Engineer: How does a small protein grip an exposed β-sheet, with greasy side chains, a free backbone edge and charged residues around the rim? The target is part of a katanin p80 WD40 repeat-containing subunit B1-like protein from Eumetazoa.

Target sequence: MSNPKRSWKLQEFVAHSANVTCLAMGPASGRVMVTGGEDKKVNMWAVGKPNVILSLSGHTSTVECVQFNNSEELVCAGSQSGSLKIWDLEAAKIVRTLTGHKANIKCLDFHPYGEFVASGSLDTTVRLWDVRRKGCIVSYKVN

Starting 65-residue binder: GKVEFFNLDDDDDDDDDDDDDEEARERRREKIKKRLKSMMEEMKKNGLFGRFFKILRMIFMAIFS

Computed backbone of the complex, before any changes:
Amino acid sequence: MSNPKRSWKLQEFVAHSANVTCLAMGPASGRVMVTGGEDKKVNMWAVGKPNVILSLSGHTSTVECVQFNNSEELVCAGSQSGSLKIWDLEAAKIVRTLTGHKANIKCLDFHPYGEFVASGSLDTTVRLWDVRRKGCIVSYKVN
Amino acid sequence: GKVEFFNLDDDDDDDDDDDDDEEARERRREKIKKRLKSMMEEMKKNGLFGRFFKILRMIFMAIFS
């Protein structure tokens, strides 16, 4: 049962079998969230409930960054290796793997209405991706 | 900063290992620039100024500065 009181102990639960590195709240409903971890998993939760709804395996390195699309149908997760994967939450499947970054993904976000992702990496680049076309549109190396 | 443009087409025209036709490469770059400009305009018009927009703007300024 959720605990509405302001207490750190009441919100503690085991989210991953290794360190949790990232999280995001569902932007449409606010009733779901996703977490990513050093166990290479992306886990989906109902806000306020300690039991995982969905555990997504497929990343080959630490998940560093996660984000929902606006409709909460997709999650993009970026890994330590620079790989981005897009998950269809209903099907519980990877629908895209986006490669090109050469180091940790530090930030990413979806276009609010379109099927595009923007990402930034420790490889000093930012990239824009077209999810439908399965590829990078443009890369900018930041000085 | 350096901007690199990528080929998005998946059709048979992209079976060439390299696109040696400079005119074709310029057409692809212009197509991408048009898409980015259109996307930027749409997002500005709708007030969509989140993280995606900030990254898009960074790329846009690098291309069109």

Analyst: The starting design pairs a short strand with that edge and lays two helices across the face. All structures and binding effects here are computed estimates, still needing experimental confirmation. Residues I number above 65 are the target's, and the rest are the binder's. Each step is compared with the template, the best design so far.

Engineer: Does G1->Y + M43->T + L48->V make a better or a worse binder?

Analyst: A far worse one, in prediction. G1 only grazes the target, while M43 and L48 cover its H111, P112 and Y113 loop. The variant has no reliable placement. Shorter side chains may uncover that loop, though the tyrosine could also contribute.

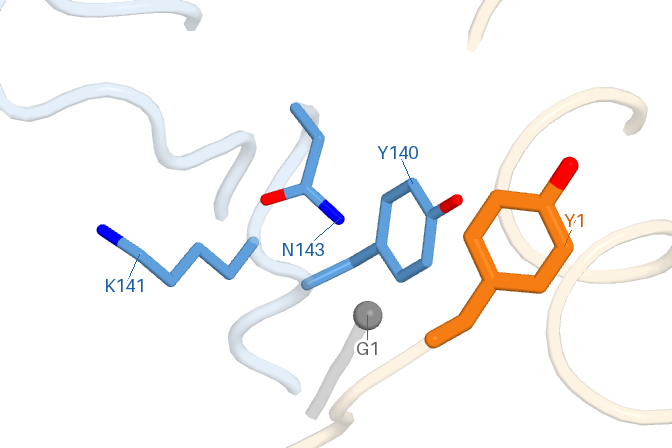
G1->Y near target Y140, K141 and N143, with the old side chain gray, the new one orange and target residues blue. In every panel, a dashed line is a polar contact in that particular model; a bond that most other predictions lack is treated as absent in the text.

Engineer: With L36->M + E42->Q + I63->N, does binding stay the same?

Analyst: No, predicted binding drops sharply, leaving the docking uncertain. L36 brushes L128 and V138, E42 brushes H111, and I63 has no lasting contact. Such light contacts don't explain the loss.

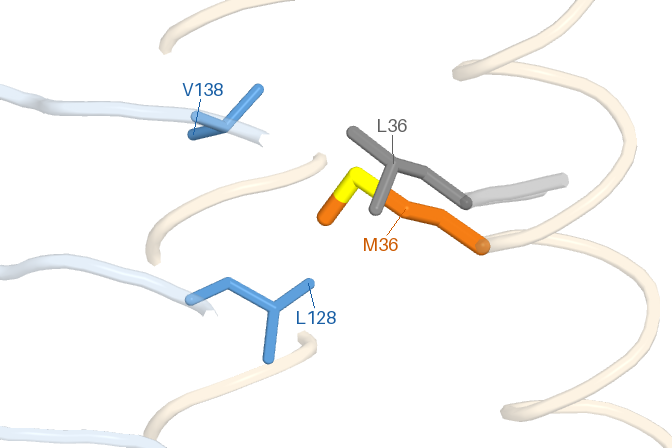
L36->M near target L128 and V138.

Engineer: Is M43->Y + I63->D favourable?

Analyst: No, it is predicted to be strongly unfavourable, with no dependable pose. Flexible M43 fits against H111 and P112, where a rigid ring may not. Alternatively, a charge at 63 could disturb the binder's own helix.

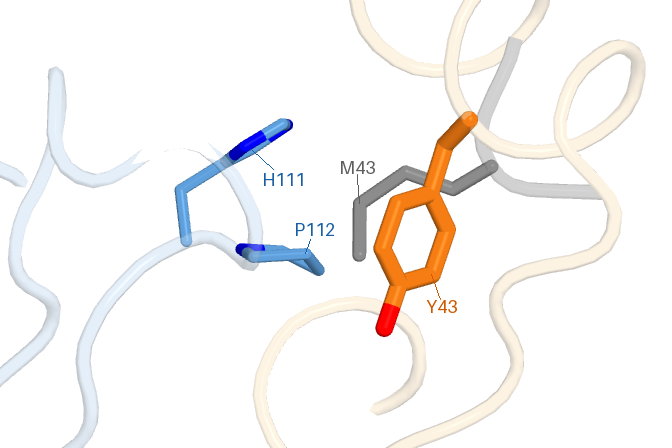
M43->Y beside target H111 and P112.

Engineer: Better or worse with F6->H + M58->R?

Analyst: Much worse, as modelled, and the complex is poorly defined. F6 lies along C136 through S139, its backbone hydrogen-bonded to I137, and M58 covers V126 and Y140. Both replacements bring polar groups to greasy surfaces, a plausible cost.

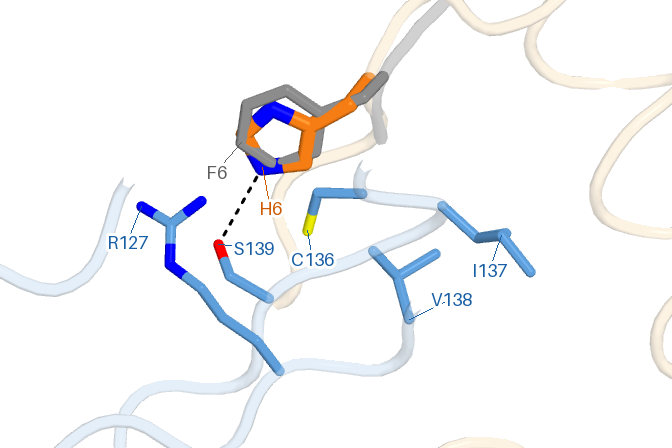
F6->H beside target C136, I137, V138 and S139.

Engineer: Would K2->Y + V3->F + D10->P leave binding unchanged?

Analyst: No, computed binding falls steeply. Y2 keeps the backbone bond to K141 and adds side-chain contact, F3 still meets Y140, and P10 skims R133 as D10 does. M58 loses Y140, but that hardly explains so large a fall.

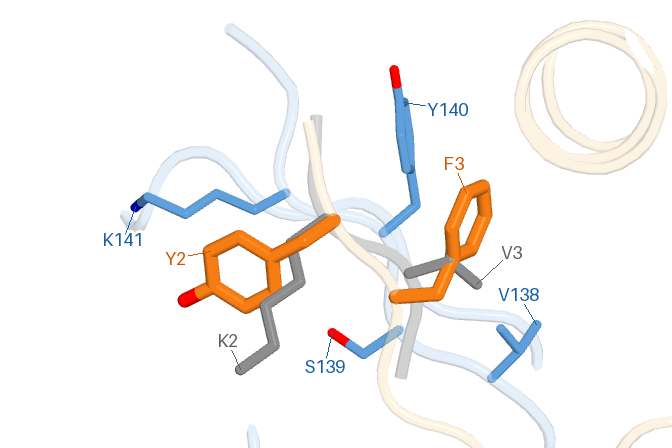
K2->Y + V3->F along target V138, S139, Y140 and K141.

Engineer: Does R35->N + R51->F + I59->Y favour binding?

Analyst: No, the prediction is unfavourable, and the binder sits differently. N35 gives up the arginine's F116 contact and D130 salt bridge. F51 loses the hydrogen bond to the L108 backbone and takes the patch F52 fills in the template. Y59 keeps V126 but trades V138 for C107, G120 and V142. New aromatic contacts need not mean a better fit.

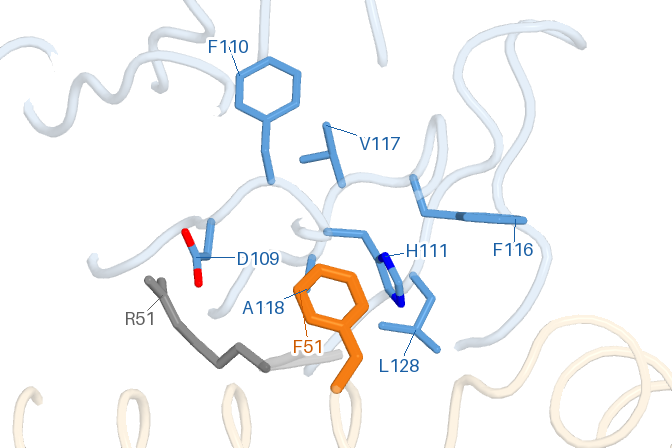
R51->F among target D109, F110, H111, F116 and L128, with the old binder laid onto the new pose.

Engineer: Which way does L8->T + I32->L + I55->T move the design?

Analyst: Toward weaker predicted binding. T8 leaves I137 for G135, L32 only grazes I137, and T55 keeps A118 but loses V126. R51 also loses its bond to L108. Thinner hydrophobic cover is a likely cause.

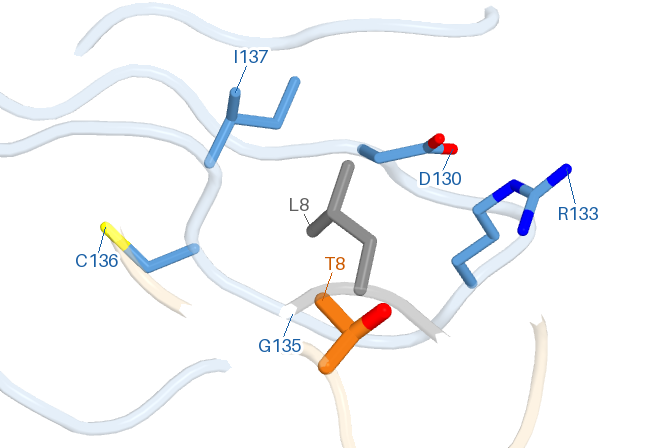
L8->T near target G135, C136 and I137.

Engineer: Does binding hold steady with F6->W + L8->W + F52->T?

Analyst: No, it is expected to fall greatly, and no clear pose emerges. F52 spans D109 through H111, F116 through A118, and L128, far more than threonine could reach. Two tryptophans may also crowd I137.

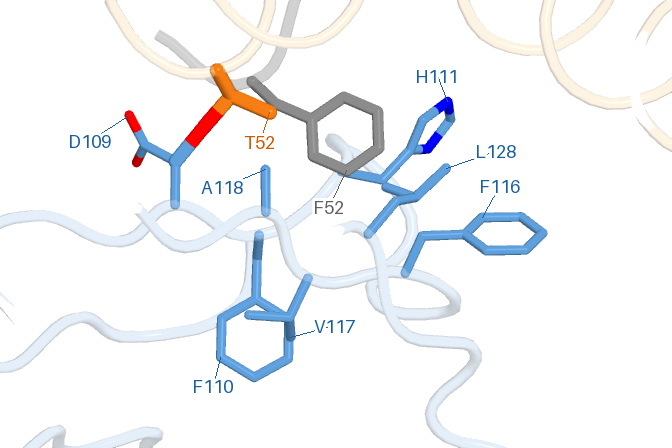
F52->T among target D109, F110, H111, F116, A118 and L128.

Engineer: Is L8->S + R35->S + R51->I a favourable set?

Analyst: No, very unfavourable by prediction, with the placement unresolved. The serines probably cannot replace L8 on I137 or R35 on F116 and D130. Isoleucine also lacks the group through which R51 bonds to L108.

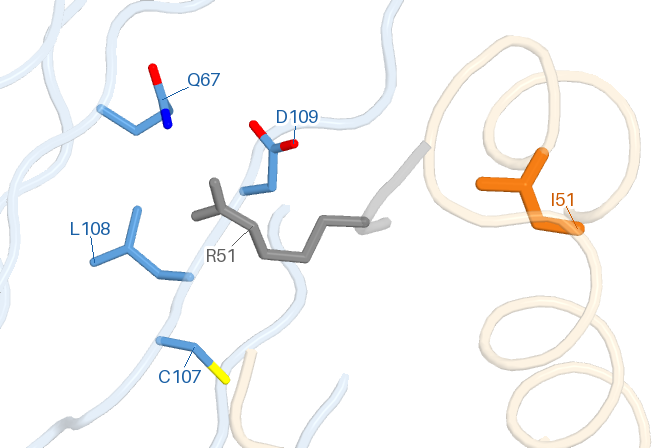
R51->I near target C107, L108 and D109, with the variant laid onto the earlier pose.

Engineer: Does F6->Y + I55->N give a better binder or a worse one?

Analyst: A much worse one, computationally, without a trustworthy pose. I55 rests on A118 and V126, where an amide could be buried without hydrogen-bond partners. The hydroxyl added at 6 may carry its own cost.

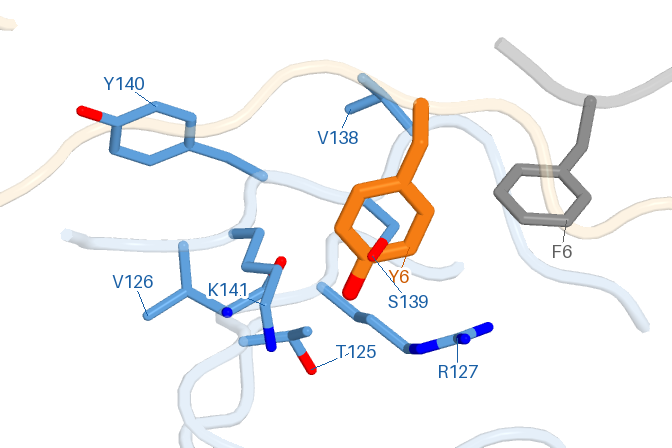
F6->Y near target R127, V138 and S139, with the variant laid onto the earlier pose.

Engineer: If only D9->N + K31->R + N46->K differ, is binding the same?

Analyst: No, predicted binding increases, and this becomes the template. Positions 9 and 31 have no stable target contact before or after. K46 newly reaches Y113, perhaps by laying its long chain against the ring. The three changes also make the binder less negative, and none can be credited alone.

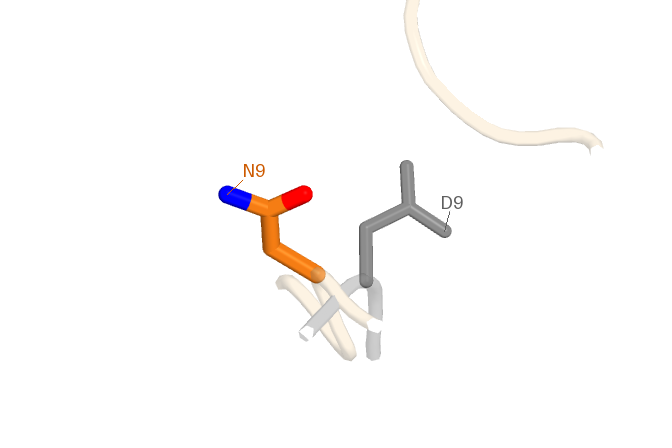
D9->N, with no target residue close enough to draw.

Engineer: Is K46->R + F52->Y + L56->M good for binding?

Analyst: No, the modelled effect is severely unfavourable, and the docking becomes unreliable. K46 touches Y113, and L56 just reaches L128. Each swap looks conservative, but I suspect the hydroxyl at 52, which could be stranded in the largely hydrophobic F52 site.

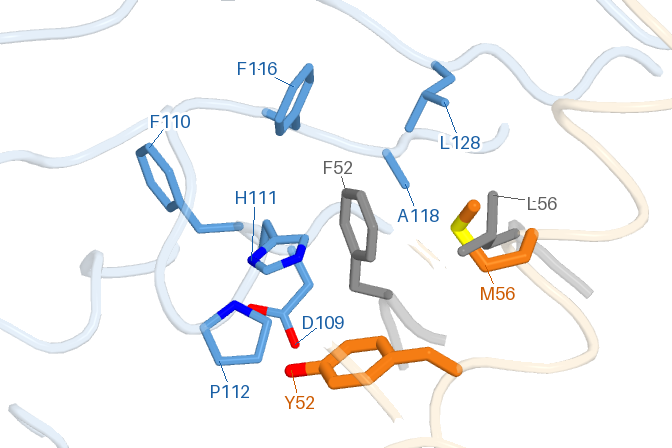
F52->Y + L56->M near target H111, F116, A118 and L128, with the variant laid onto the earlier pose.

Engineer: Is the binder better or worse for V3->I + F5->Y + R35->F?

Analyst: Better, by prediction, so all three enter the template. Positions 3 and 5 keep their partners, Y140 and V138. R35 pairs with D130 but sits near the positive R133, whereas F35 nestles against F116 and I137. Hydrophobic contact and less repulsion may outweigh the lost salt bridge, though that change is not isolated.

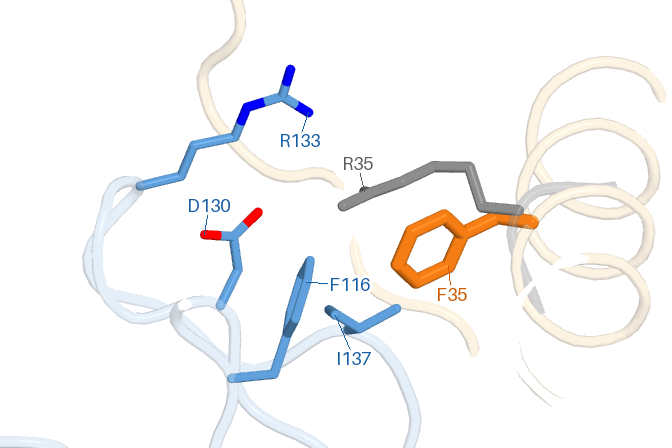
R35->F among target F116, D130, R133 and I137.

Engineer: Would binding be the same with K2->A + F6->M + D10->Y?

Analyst: No, the estimate drops heavily, with no settled arrangement. Alanine could retain the backbone bond from position 2 to K141. However, tyrosine cannot form the salt bridge D10 now makes with R133, and methionine lacks the flat ring F6 lays along the edge strand.

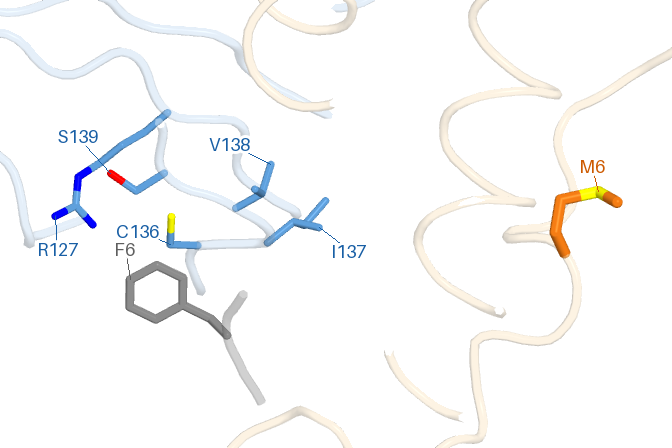
F6->M beside target C136, I137, V138 and S139, with the variant laid onto the earlier pose.

Engineer: Is G1->A + E4->M favourable?

Analyst: No, it is computed to be highly unfavourable, and the pose is uncertain. G1 makes only glancing contact, and E4 bonds to S139 through backbone atoms that methionine shares. The contacts leave this unexplained.

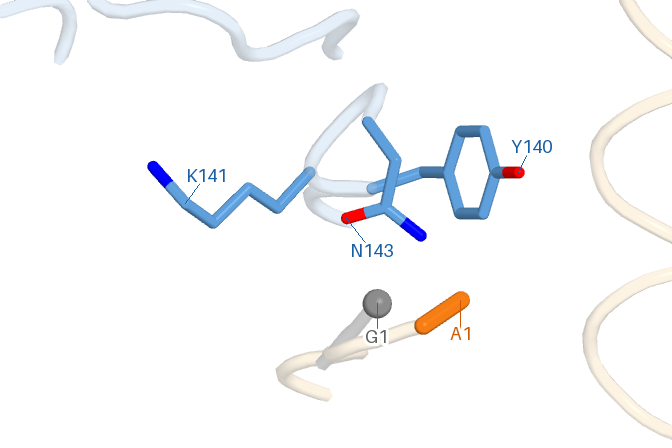
G1->A near target Y140, K141 and N143.

Engineer: Better or worse with I3->V + R51->A + L56->I?

Analyst: Far worse in prediction, with no convincing placement. Valine already meets Y140 in the starting design, and L56 is marginal at L128. That points tentatively to alanine, which removes the R51 side chain from L108 and D109.

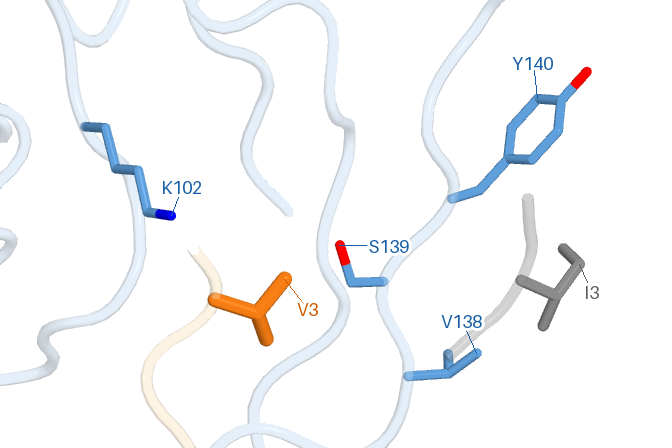
I3->V near target V138, S139 and Y140, with the variant laid onto the earlier pose.

Engineer: Does M39->T + L48->D leave binding as it is?

Analyst: No, modelled binding decreases. T39 loses F116 and scarcely reaches H111. D48 keeps P112 but exchanges packing against Y113 for a hydrogen bond. I59 gains L128, while Y5 loses V138 and M43 loses H111. The new contacts apparently fail to repay the lost nonpolar cover.

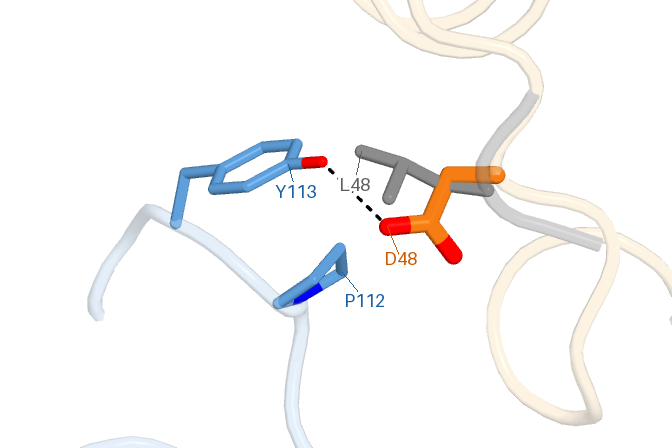
L48->D beside target P112 and Y113.

Engineer: Does D15->E + I55->L favour binding?

Analyst: Yes, it is predicted to be favourable, and both changes join the template. Neither acid at 15 holds a target contact. L55 keeps A118, S119 and V126 and adds C107, although M58 loses Y140. Leucine branches farther from the backbone and may fill this space better, but the glutamate could also contribute.

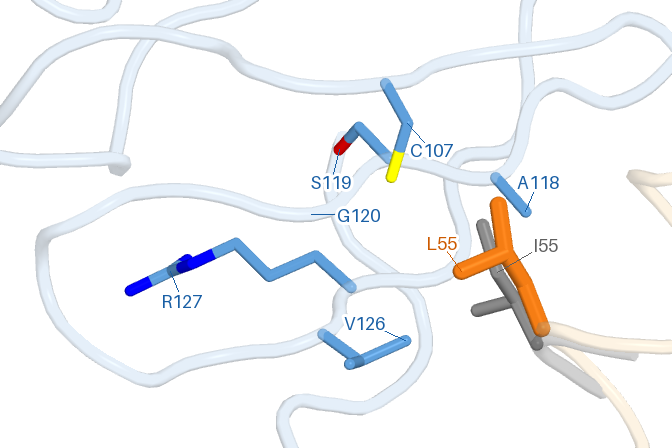
I55->L among target C107, A118, S119 and V126.

Engineer: Does L48->V + R51->K + A62->V make a better or a worse binder?

Analyst: A far worse one, as computed. V48 still meets P112 and Y113, K51 meets D109, and V62 meets Y140. Contacts even appear elsewhere: K46 with Y113, M58 with Y140, and a backbone hydrogen bond between F52 and D109. These contacts don't account for the decline.

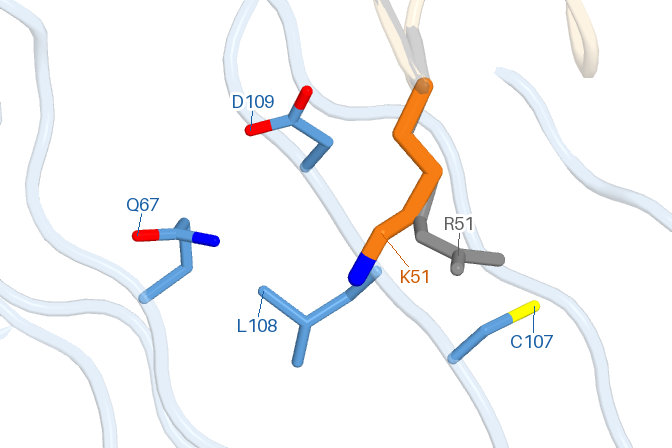
R51->K near target C107, L108 and D109.

Engineer: Which design comes out best overall?

Analyst: The one carrying V3->I + F5->Y + D9->N + D15->E + K31->R + R35->F + N46->K + I55->L. It is predicted to bind far better than the start, with a confidently modelled interface.

Final sequence: GKIEYFNLNDDDDDEDDDDDDEEARERRRERIKKFLKSMMEEMKKKGLFGRFFKLLRMIFMAIFS

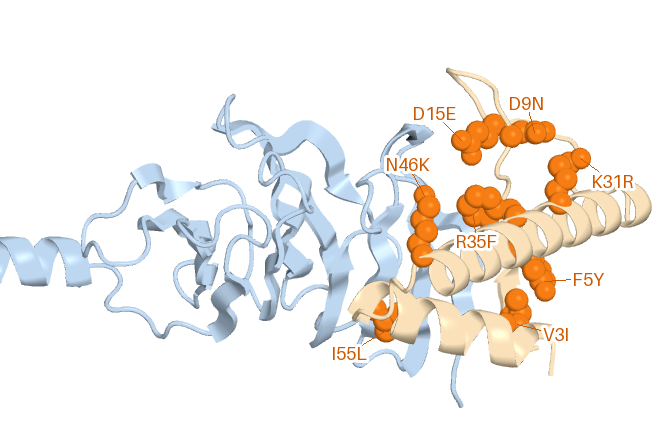
The whole final complex, with the target pale blue, the binder pale orange and side chains that differ from the start as orange spheres.

Engineer: So what does this target want from a binder?

Analyst: The predictions favour backbone pairing from binder positions 2, 4 and 6 to target K141, S139 and I137, with I3 on Y140, Y5 on V138 and phenylalanine at 6. Across the face, they favour hydrophobic side chains: F52 in the broad patch around F116, L55 between C107 and V126, and M58, I59 and A62 over V126, V138 and Y140. L8, I32 and F35 cover I137, while M39, M43 and L48 cover H111 through Y113. Arginine at 51 stays beside D109.

The predictions discourage shrinking these side chains or making the hydrophobic ones polar, and every variant replacing F6, L48, R51 or F52 fares worse. Because the changes always come in groups, these preferences remain inferences about individual positions.